Nanobody design against an IS200/IS605 family transposase

The binder covers a mostly helical surface on an IS200/IS605 family transposase, where small polar side chains and an exposed glycine lie between an aromatic patch and a basic one. The target chain may be just one domain of the protein. Nothing here has been tested at the bench: the structures and all effects on binding are computed.

Target sequence: MILWSVKKETDIRRGRHCVFLMHVHLVFVTRYRRQIFDHDATEKLRTYFSNVCADFEAELVEMDGEPDHVHLLINYPPKLAISSLVNSLKGVSGRLLRRDRPDIAVRYYYKGVLWSPGYFASSCGGAPISVIRQYIEQQQTPG

Starting nanobody sequence: EVQLVESGGGVVQPGGSLRLSCVASRIILKFQEMAWYRQTPGNQRDWLATITTSGTTNYADSVKGRFTVSRDNAKNTVYLQMNSLRPEDTALYYCRDDDNGYWGQGTLVTVSS

Folding the sequences together gives this model.
């Protein structure tokens, strides 16, 4: 598990009828676990993900990138369907990275798609590292 | 689970028209590049048309001028208006989220003389 520093400035869990901010830890893995992302690509992804989150009235709290996967910590309003957010995060980031890094897209995208199908998601507190690693390793086999 | 559901296929005479619809669940189409494809038996799926998030459209030469792709974001739906249909347009028609690679189940169009 990647350890996240939770920002205390947005702690409203104790408020009576206050707006609830939900947190989710998402993991997206590249198709076939291809080793794709360099530092520049990761920073571009951070920007794309932040902008998509804002469109959903959500916030990208933290992002950590490896060459073959990303971890996202996102707070979001309770009415938001996470599947809709995830599908937009994956779709938009793949399209914009293809635009901004065509060298990556030509070499690594599978049939025009960056990410493996699906995603890992867990609530605040996270899953054990072994569960997350197993999920990531499973993406190496064509689904 | 994301679902793309095509409808509007059927049997039509040459020269006729059909309008296909693709309704999505668990994905918001206004954020996606969407496309239509078709497949005849024994062949690969052929790209027909794309609509971008800004509304720009692109078409394969074989359908340009006859087919029109459009989107209604309020209904989370993408359309393919098919005019001047020919027997070679007989195929299974699919919508696709080209950004994520999601496919619908397809709707059959038969153009019979």
């Amino acid at each position: 598990m990647i350890l996240w520093s939770v920002k205390k400035e947005t702690d409203i869990r104790r408020g009576r009828h206050c707006v609830f901010l939900m947190h989710v830890h998402l993991v997206f893995v590249t198709r076939y676990r291809r080793q794709i992302f360099d530092h520049d690509a990761t920073e571009k992804l951070r920007t794309y993900f932040s902008n998509v989150c804002a469109d959903f009235e959500a916030e990208l709290v933290e992002m950590d990138g490896e060459p073959d996967h990303v971890h996202l910590l996102i707070n979001y309003p309770p009415k938001l369907a996470i599947s809709s957010l995830v599908n937009s995060l994956k779709g938009v980031s793949g399209r914009l990275l293809r635009r901004d890094r065509p060298d990556i897209a030509v070499r690594y995208y599978y049939k025009g798609v960056l990410w493996s199908p699906g995603y890992f998601a867990s609530s605040c507190g996270g899953a054990p590292i072994s569960v997350i690693r197993q999920y990531i390793e499973q993406q190496q086999t064509p689904g | 689970e994301v679902q793309l559901v095509e409808s509007g296929g059927g049997v039509v005479q040459p020269g006729g028209s059909l309008r296909l619809s693709c309704v999505a669940s668990r994905i918001i189409l206004k954020f996606q590049e969407m496309a239509w494809y078709r497949q005849t038996p024994g062949n690969q799926r052929d790209w027909l048309a794309t609509i971008t998030t800004s509304g720009t459209t692109n078409y394969a030469d074989s359908v340009k001028g006859r087919f029109t792709v459009s989107r209604d974001n309020a209904k989370n739906t993408v359309y393919l208006q098919m005019n001047s249909l020919r027997p070679e347009d007989t195929a299974l028609y699919y919508c696709r989220d080209d950004d994520n690679g999601y496919w619908g189940q397809g709707t059959l169009v038969t153009v019979s003389s």

Residues are numbered sequentially along each chain, without an antibody numbering scheme. In the starting model, the binder's CDR1 runs across the site, with R26 near target S83 and N87, I27 against N87, I28 and F31 against F56, and E33 against R95. From CDR3, D99, N100 and Y102 meet the stretch of target from N87 to R98. Every change named below is in the binder.

Trial 1. I27L with E33Y is predicted to impair binding severely. In the starting design, these CDR1 residues rest against target N87 and R95 respectively, but the variant cannot be placed on the target with confidence. Leucine moves the branch point of the side chain, while tyrosine replaces an acid beside an arginine with a large ring. This pairing cannot separate their effects, and the starting design stays.

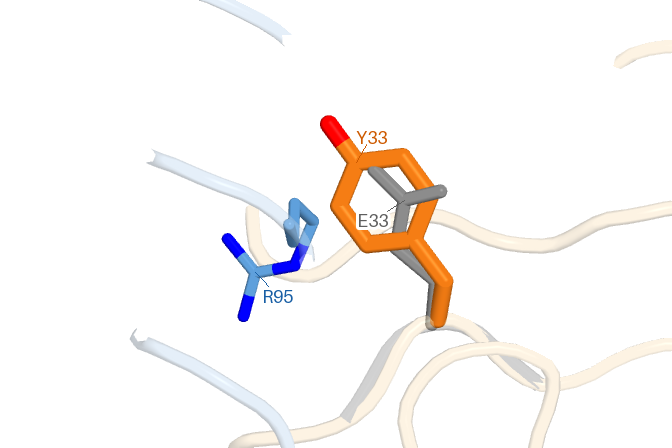
E33Y beside target R95, with the variant overlaid on the earlier pose; in the close-ups, old side chains are gray, new ones orange and target residues blue. Throughout, dashed lines are the polar contacts of just the one model drawn; the text counts only contacts that most of the models share.

Trial 2. D99Y alone is expected to hurt a great deal. The CDR3 aspartate lies against target G91 and R95 and forms salt bridges with R95 and R98. With tyrosine, no reliable binding arrangement emerges. The likely reasons are the lost negative charge and the difficulty of fitting a ring so close to the target helix.

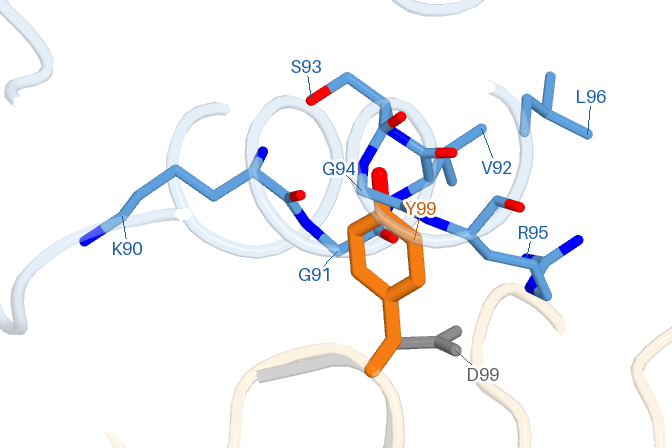
D99Y overlaid on the earlier pose, with target residues K90 through L96.

Trial 3. The combination of E33K and N100D is far inferior by the score. Binder E33 touches target R95, and N100 hydrogen-bonds to the backbone of target N87 and G91. The variant's position is too uncertain to read new contacts. Lysine could be repelled by R95, and aspartate lacks the hydrogen-bond donor of asparagine, so either change might be responsible.

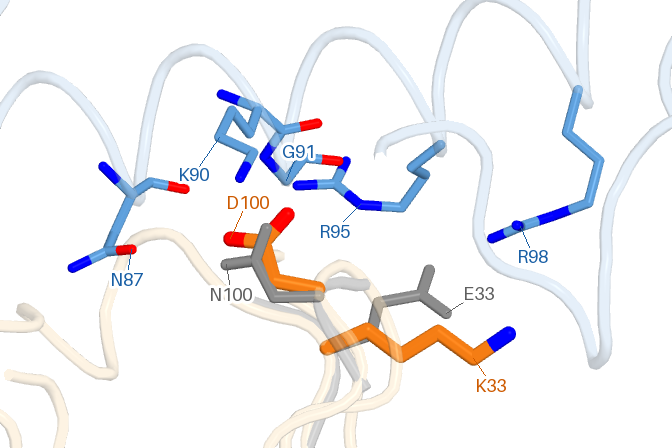
N100D and E33K overlaid on the earlier pose, near target N87, K90, G91, R95 and R98.

Trial 4. N100D by itself is expected to make a much weaker binder. Although the side chain keeps nearly the same shape, the model no longer settles on a complex. Asparagine can donate hydrogen bonds to backbone carbonyls such as those of target N87 and G91, whereas a charged aspartate can only accept them, which probably explains the loss. This change would suffice to account for trial 3, leaving the effect of E33K unknown.

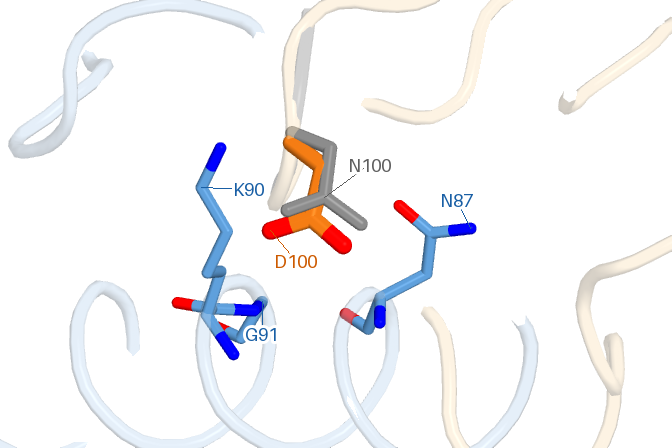
N100D overlaid on the earlier pose, beside target N87, K90 and G91.

Trial 5. I28W with E33Y leaves predicted binding about the same. The tryptophan keeps the isoleucine's contacts with target F56 and S84 and adds a hydrogen bond to S84, while the tyrosine lies against R95 as the glutamate did. Both rings fit, without a net gain, so the starting design remains the best so far. That tyrosine is tolerated here shifts suspicion in trial 1 toward I27L, though that change is not tested alone.

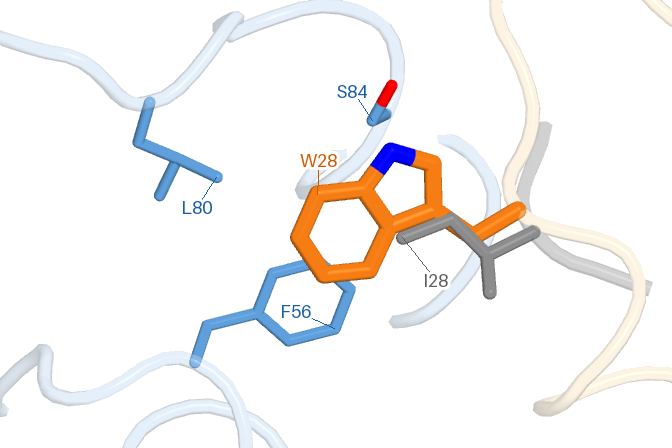
I28W with target F56, L80 and S84.

Trial 6. D99N is predicted to impair binding sharply. The aspartate's salt bridges to target R95 and R98 cannot be made by a neutral amide, and the variant has no dependable placement. Because asparagine is almost the same size, this suggests that charge matters at binder position 99, beyond any crowding caused by the tyrosine in trial 2.

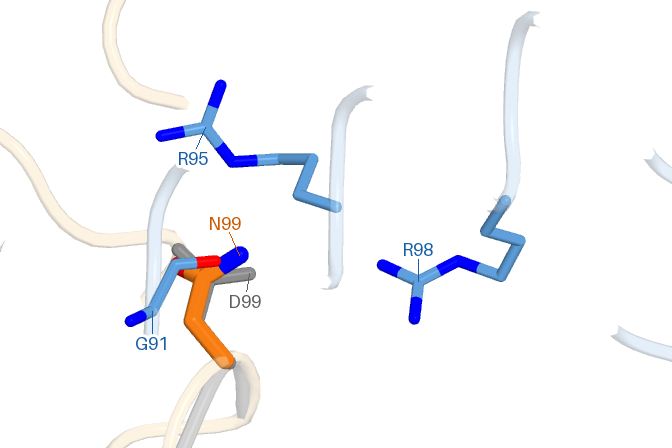
D99N overlaid on the earlier pose, with target G91, R95 and R98.

Trial 7. Together, R26Q, E33T and N100W are expected to hurt badly. They replace the side chains that hydrogen-bond to target S83, touch R95 and bind the backbone at N87 and G91, respectively. No trustworthy complex results. Tryptophan seems unlikely to reproduce the close fit of the small amide at binder position 100, but the three changes cannot be weighed separately.

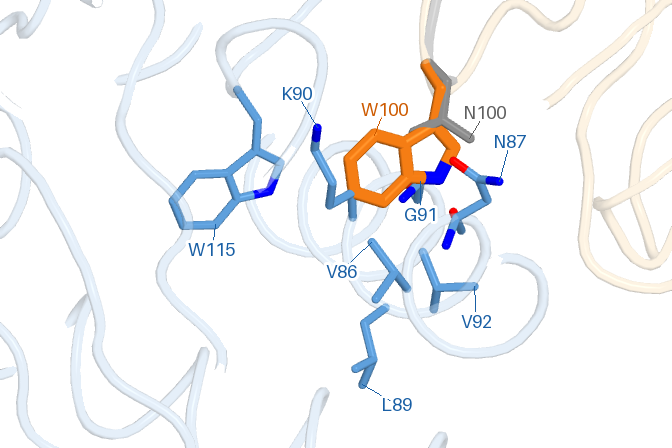
N100W overlaid on the earlier pose, among target V86, N87, L89, K90, G91, V92 and W115.

Trial 8. R26S with T53R is expected to give a far weaker binder. Binder R26 hydrogen-bonds to target S83 through its side chain and to N87 through its backbone, while T53, in CDR2, only grazes target R95. The variant's placement is unresolved. A new arginine near R95 could bring repulsion and crowding, though the serine's part in the loss is unknown.

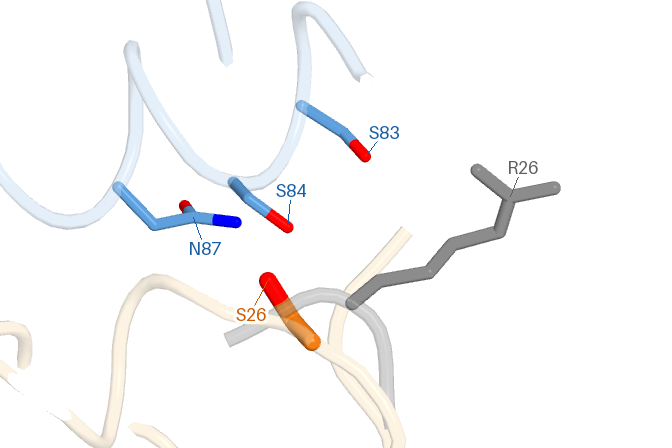
R26S overlaid on the earlier pose, near target S83, S84 and N87.

Trial 9. A variant carrying F31N, E33Q and T53Y is greatly inferior by the score. The binder's F31 ring sits against target D55 and F56, with its backbone hydrogen-bonded to R95, and the other two positions also face R95. The new contacts cannot be established. Losing the ring next to F56 is one plausible cause, and extra bulk at binder position 53 is another.

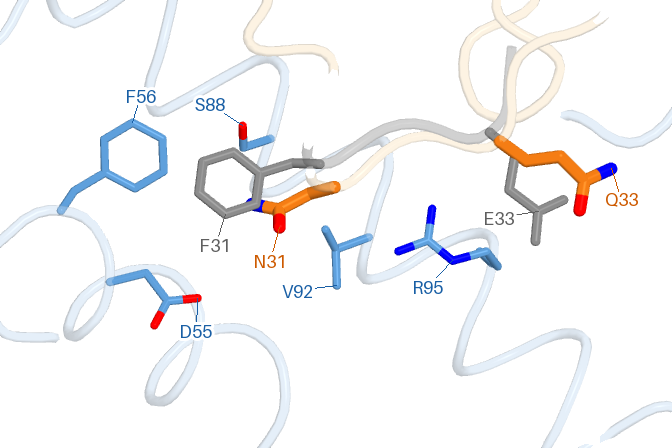
F31N and E33Q with target D55, F56, S88, V92 and R95.

Trial 10. Predicted binding is heavily impaired by F31I with D99R. The first change removes the ring beside target D55 and F56, and the second puts a positive charge where an acid paired with target R95 and R98. The model finds no convincing fit. Charge reversal would agree with the other results at binder position 99, so little can be concluded about the isoleucine.

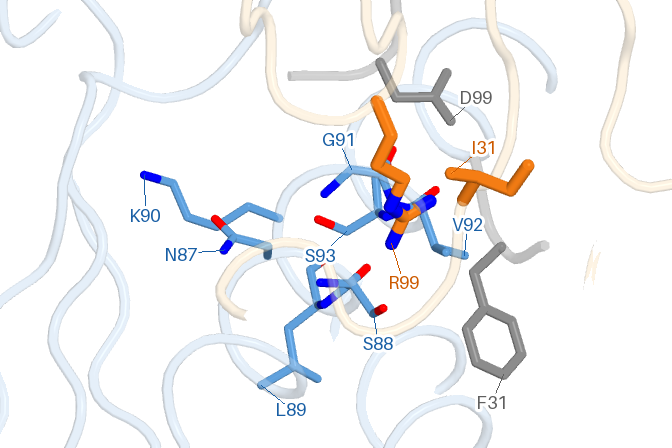
D99R and F31I overlaid on the earlier pose, with target residues N87 through S93.

Trial 11. F31H, E33Y and Y102E together are predicted to improve binding. Histidine keeps the phenylalanine's contact with target F56 and its backbone bond to R95, and exchanges contact with D55 for a hydrogen bond to S88. Binder Y33 rests on R95, like the glutamate before it. In CDR3, Y102 had touched and hydrogen-bonded to target N87, whereas E102 makes no lasting contact. Binder D97 now bonds to N87, and the backbone bond from binder R26 moves from N87 to S84. A polar ring may suit the border between F56 and S88, but the gain belongs to the set. All three changes are carried forward.

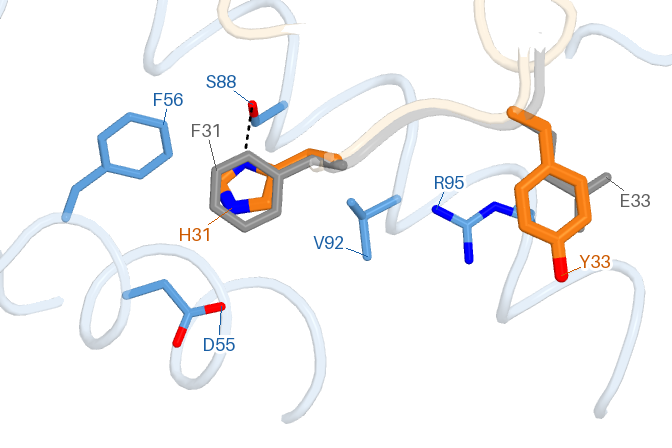
F31H and E33Y with target D55, F56, S88, V92 and R95.

Trial 12. Against this new best design so far, H31V with Q32H is expected to hurt considerably. Valine offers neither the histidine's ring against target F56 nor its hydrogen bond to S88. Binder Q32, which only brushes target N87, S88 and G91, becomes a rigid ring that may fit poorly. The variant cannot be positioned reliably. Like trials 9 and 10, this is consistent with a preference for a ring at binder position 31, although each includes other changes.

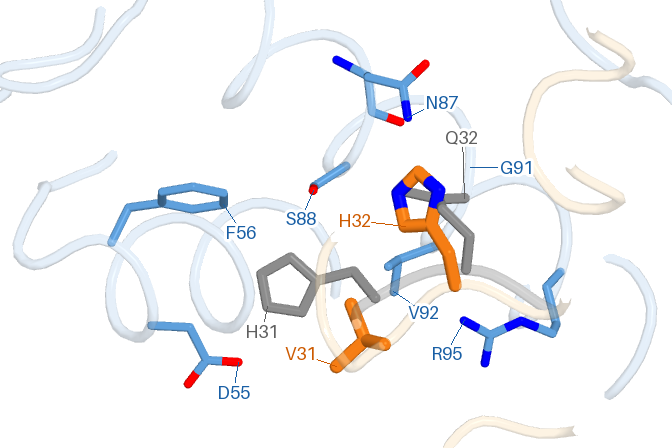
H31V and Q32H overlaid on the earlier pose, with target D55, F56, N87, S88, G91, V92 and R95.

Trial 13. I28G with D99F is expected to be a much weaker binder. Glycine removes the side chain that meets target F56 and S84 and may loosen CDR1. Phenylalanine removes the acid that lies over target G91 and pairs with R95. Both are plausible liabilities, and the model yields no credible complex in which to distinguish them.

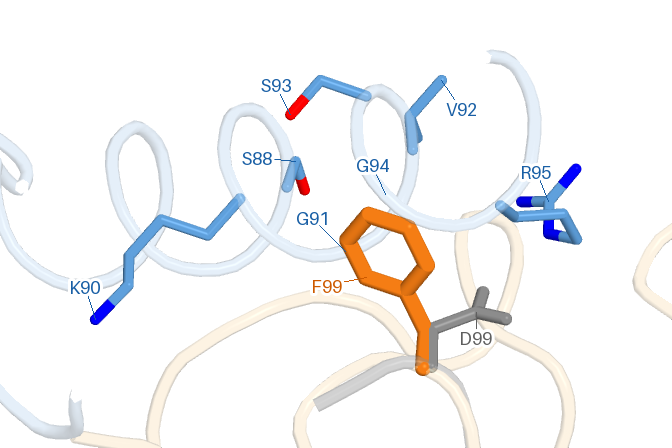
D99F overlaid on the earlier pose, near target S88 and K90 through R95.

Trial 14. I28W, now on its own, is expected to help. Isoleucine touched target F56 and S84, whereas tryptophan concentrates on F56. Nearby, binder H31 gains contact with target D55 and V92, and binder R26 settles against S83. The larger ring may seat the whole loop more snugly. Its neutral showing alongside E33Y in trial 5 suggests that the benefit depends on the surrounding sequence, which now includes H31 and E102. W28 joins the best design so far.

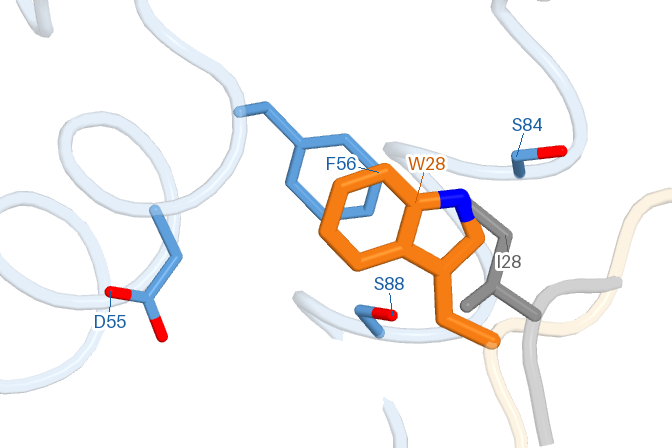
I28W with target D55, F56, S84 and S88.

Trial 15. The pair R26D and Q32M is superior by the score. Aspartate retains the arginine's contact with target S83 and hydrogen-bonds to it, while the backbone bond to S84 disappears. Methionine gives up a hydrogen bond that Q32 makes to target N87 in the preceding design, and instead lies against S88 and G91. Binder N100 gains a bond to N87. A short acceptor may suit the serine hydroxyl, and a flexible nonpolar chain may cover the flat surface at the glycine. Neither change is isolated, and both are kept.

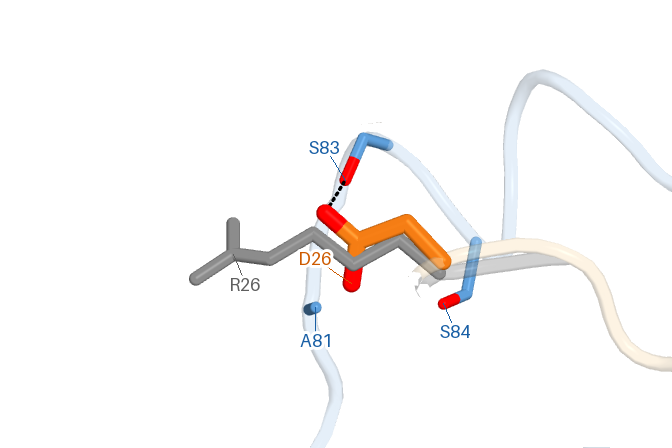
R26D with target A81, S83 and S84.

Trial 16. N100Y is predicted to impair binding substantially. The complex can still be modelled, with the tyrosine touching and hydrogen-bonding to target N87, but the asparagine's bonds to the backbone of N87 and G91 are gone. Together with N100D, this suggests that those backbone bonds are what make the small amide valuable. N100 stays.

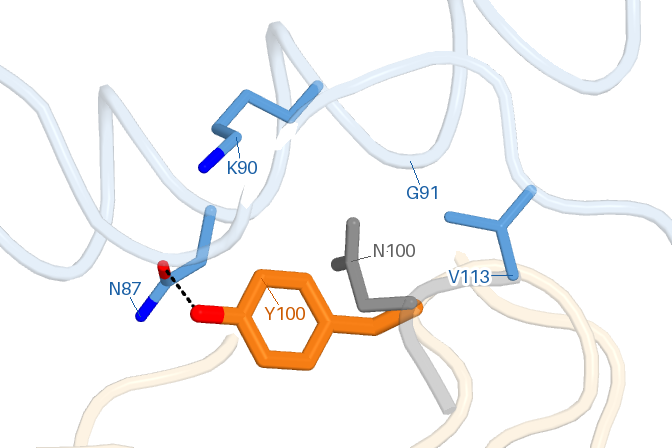
N100Y with target N87, K90, G91 and V113.

Trial 17. D97R is expected to hurt severely. This CDR3 aspartate hydrogen-bonds to target N87, and with arginine the binder's location becomes uncertain. A long, positive side chain probably cannot take over the role of a short acceptor, although size, charge and effects on loop shape cannot be told apart.

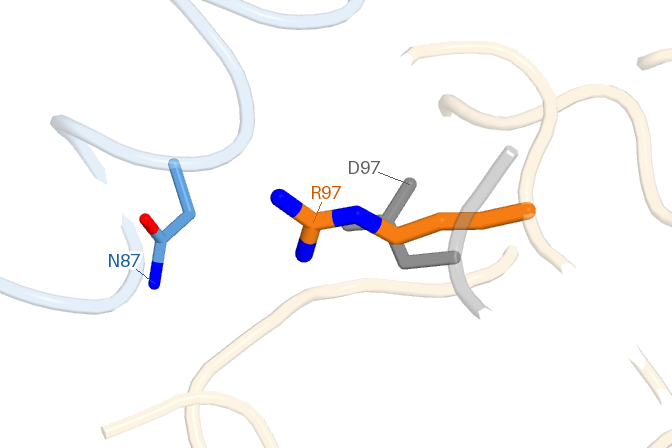
D97R overlaid on the earlier pose, beside target N87.

Trial 18. Y33E, which restores the original residue, is expected to make little difference. Tyrosine and glutamate both lie against target R95, and the glutamate shows no salt bridge despite its charge. This suggests that the tyrosine contributed little to the gain in trial 11. The best design so far keeps Y33.

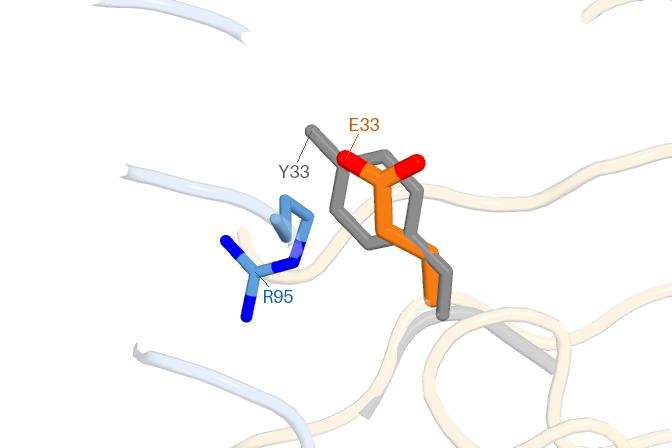
Y33E beside target R95.

The overall best is the design from trial 15, carrying R26D, I28W, F31H, Q32M, E33Y and Y102E. It is expected to be a much stronger binder than the starting design, though its modelled interface is only moderately confident.

Final nanobody sequence: EVQLVESGGGVVQPGGSLRLSCVASDIWLKHMYMAWYRQTPGNQRDWLATITTSGTTNYADSVKGRFTVSRDNAKNTVYLQMNSLRPEDTALYYCRDDDNGEWGQGTLVTVSS

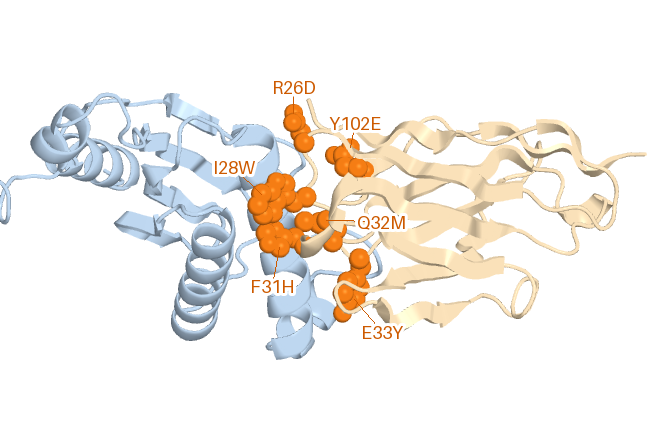
The whole final complex, with the target in pale blue, the binder in pale orange and the side chains that differ from the start as orange spheres.

The predictions favor a binder that grips the target helix from N87 to R95 with short polar side chains in CDR3. The clearest preferences are for an acid at binder position 99, paired with target R95, and an asparagine at 100, bonding to the backbone at target N87 and G91. Aspartate at 97 supplies a further bond to N87. Neutralizing position 99, making 100 acidic, putting large rings at either, or placing arginine at 97 is strongly disfavored.

In CDR1, the predictions favor rings against target D55 and F56: tryptophan at binder position 28 and histidine at 31, which in the final model hydrogen-bonds to both D55 and S88. Aspartate at 26 facing target S83 and methionine at 32 over S88 and G91 are supported as a pair. Position 33 accepts tyrosine or glutamate, and the tyrosine at 102 appears dispensable. On weaker evidence, from combined changes only, it seems prudent to keep isoleucine at 27, retain a ring at 31 and avoid bulky residues at 53.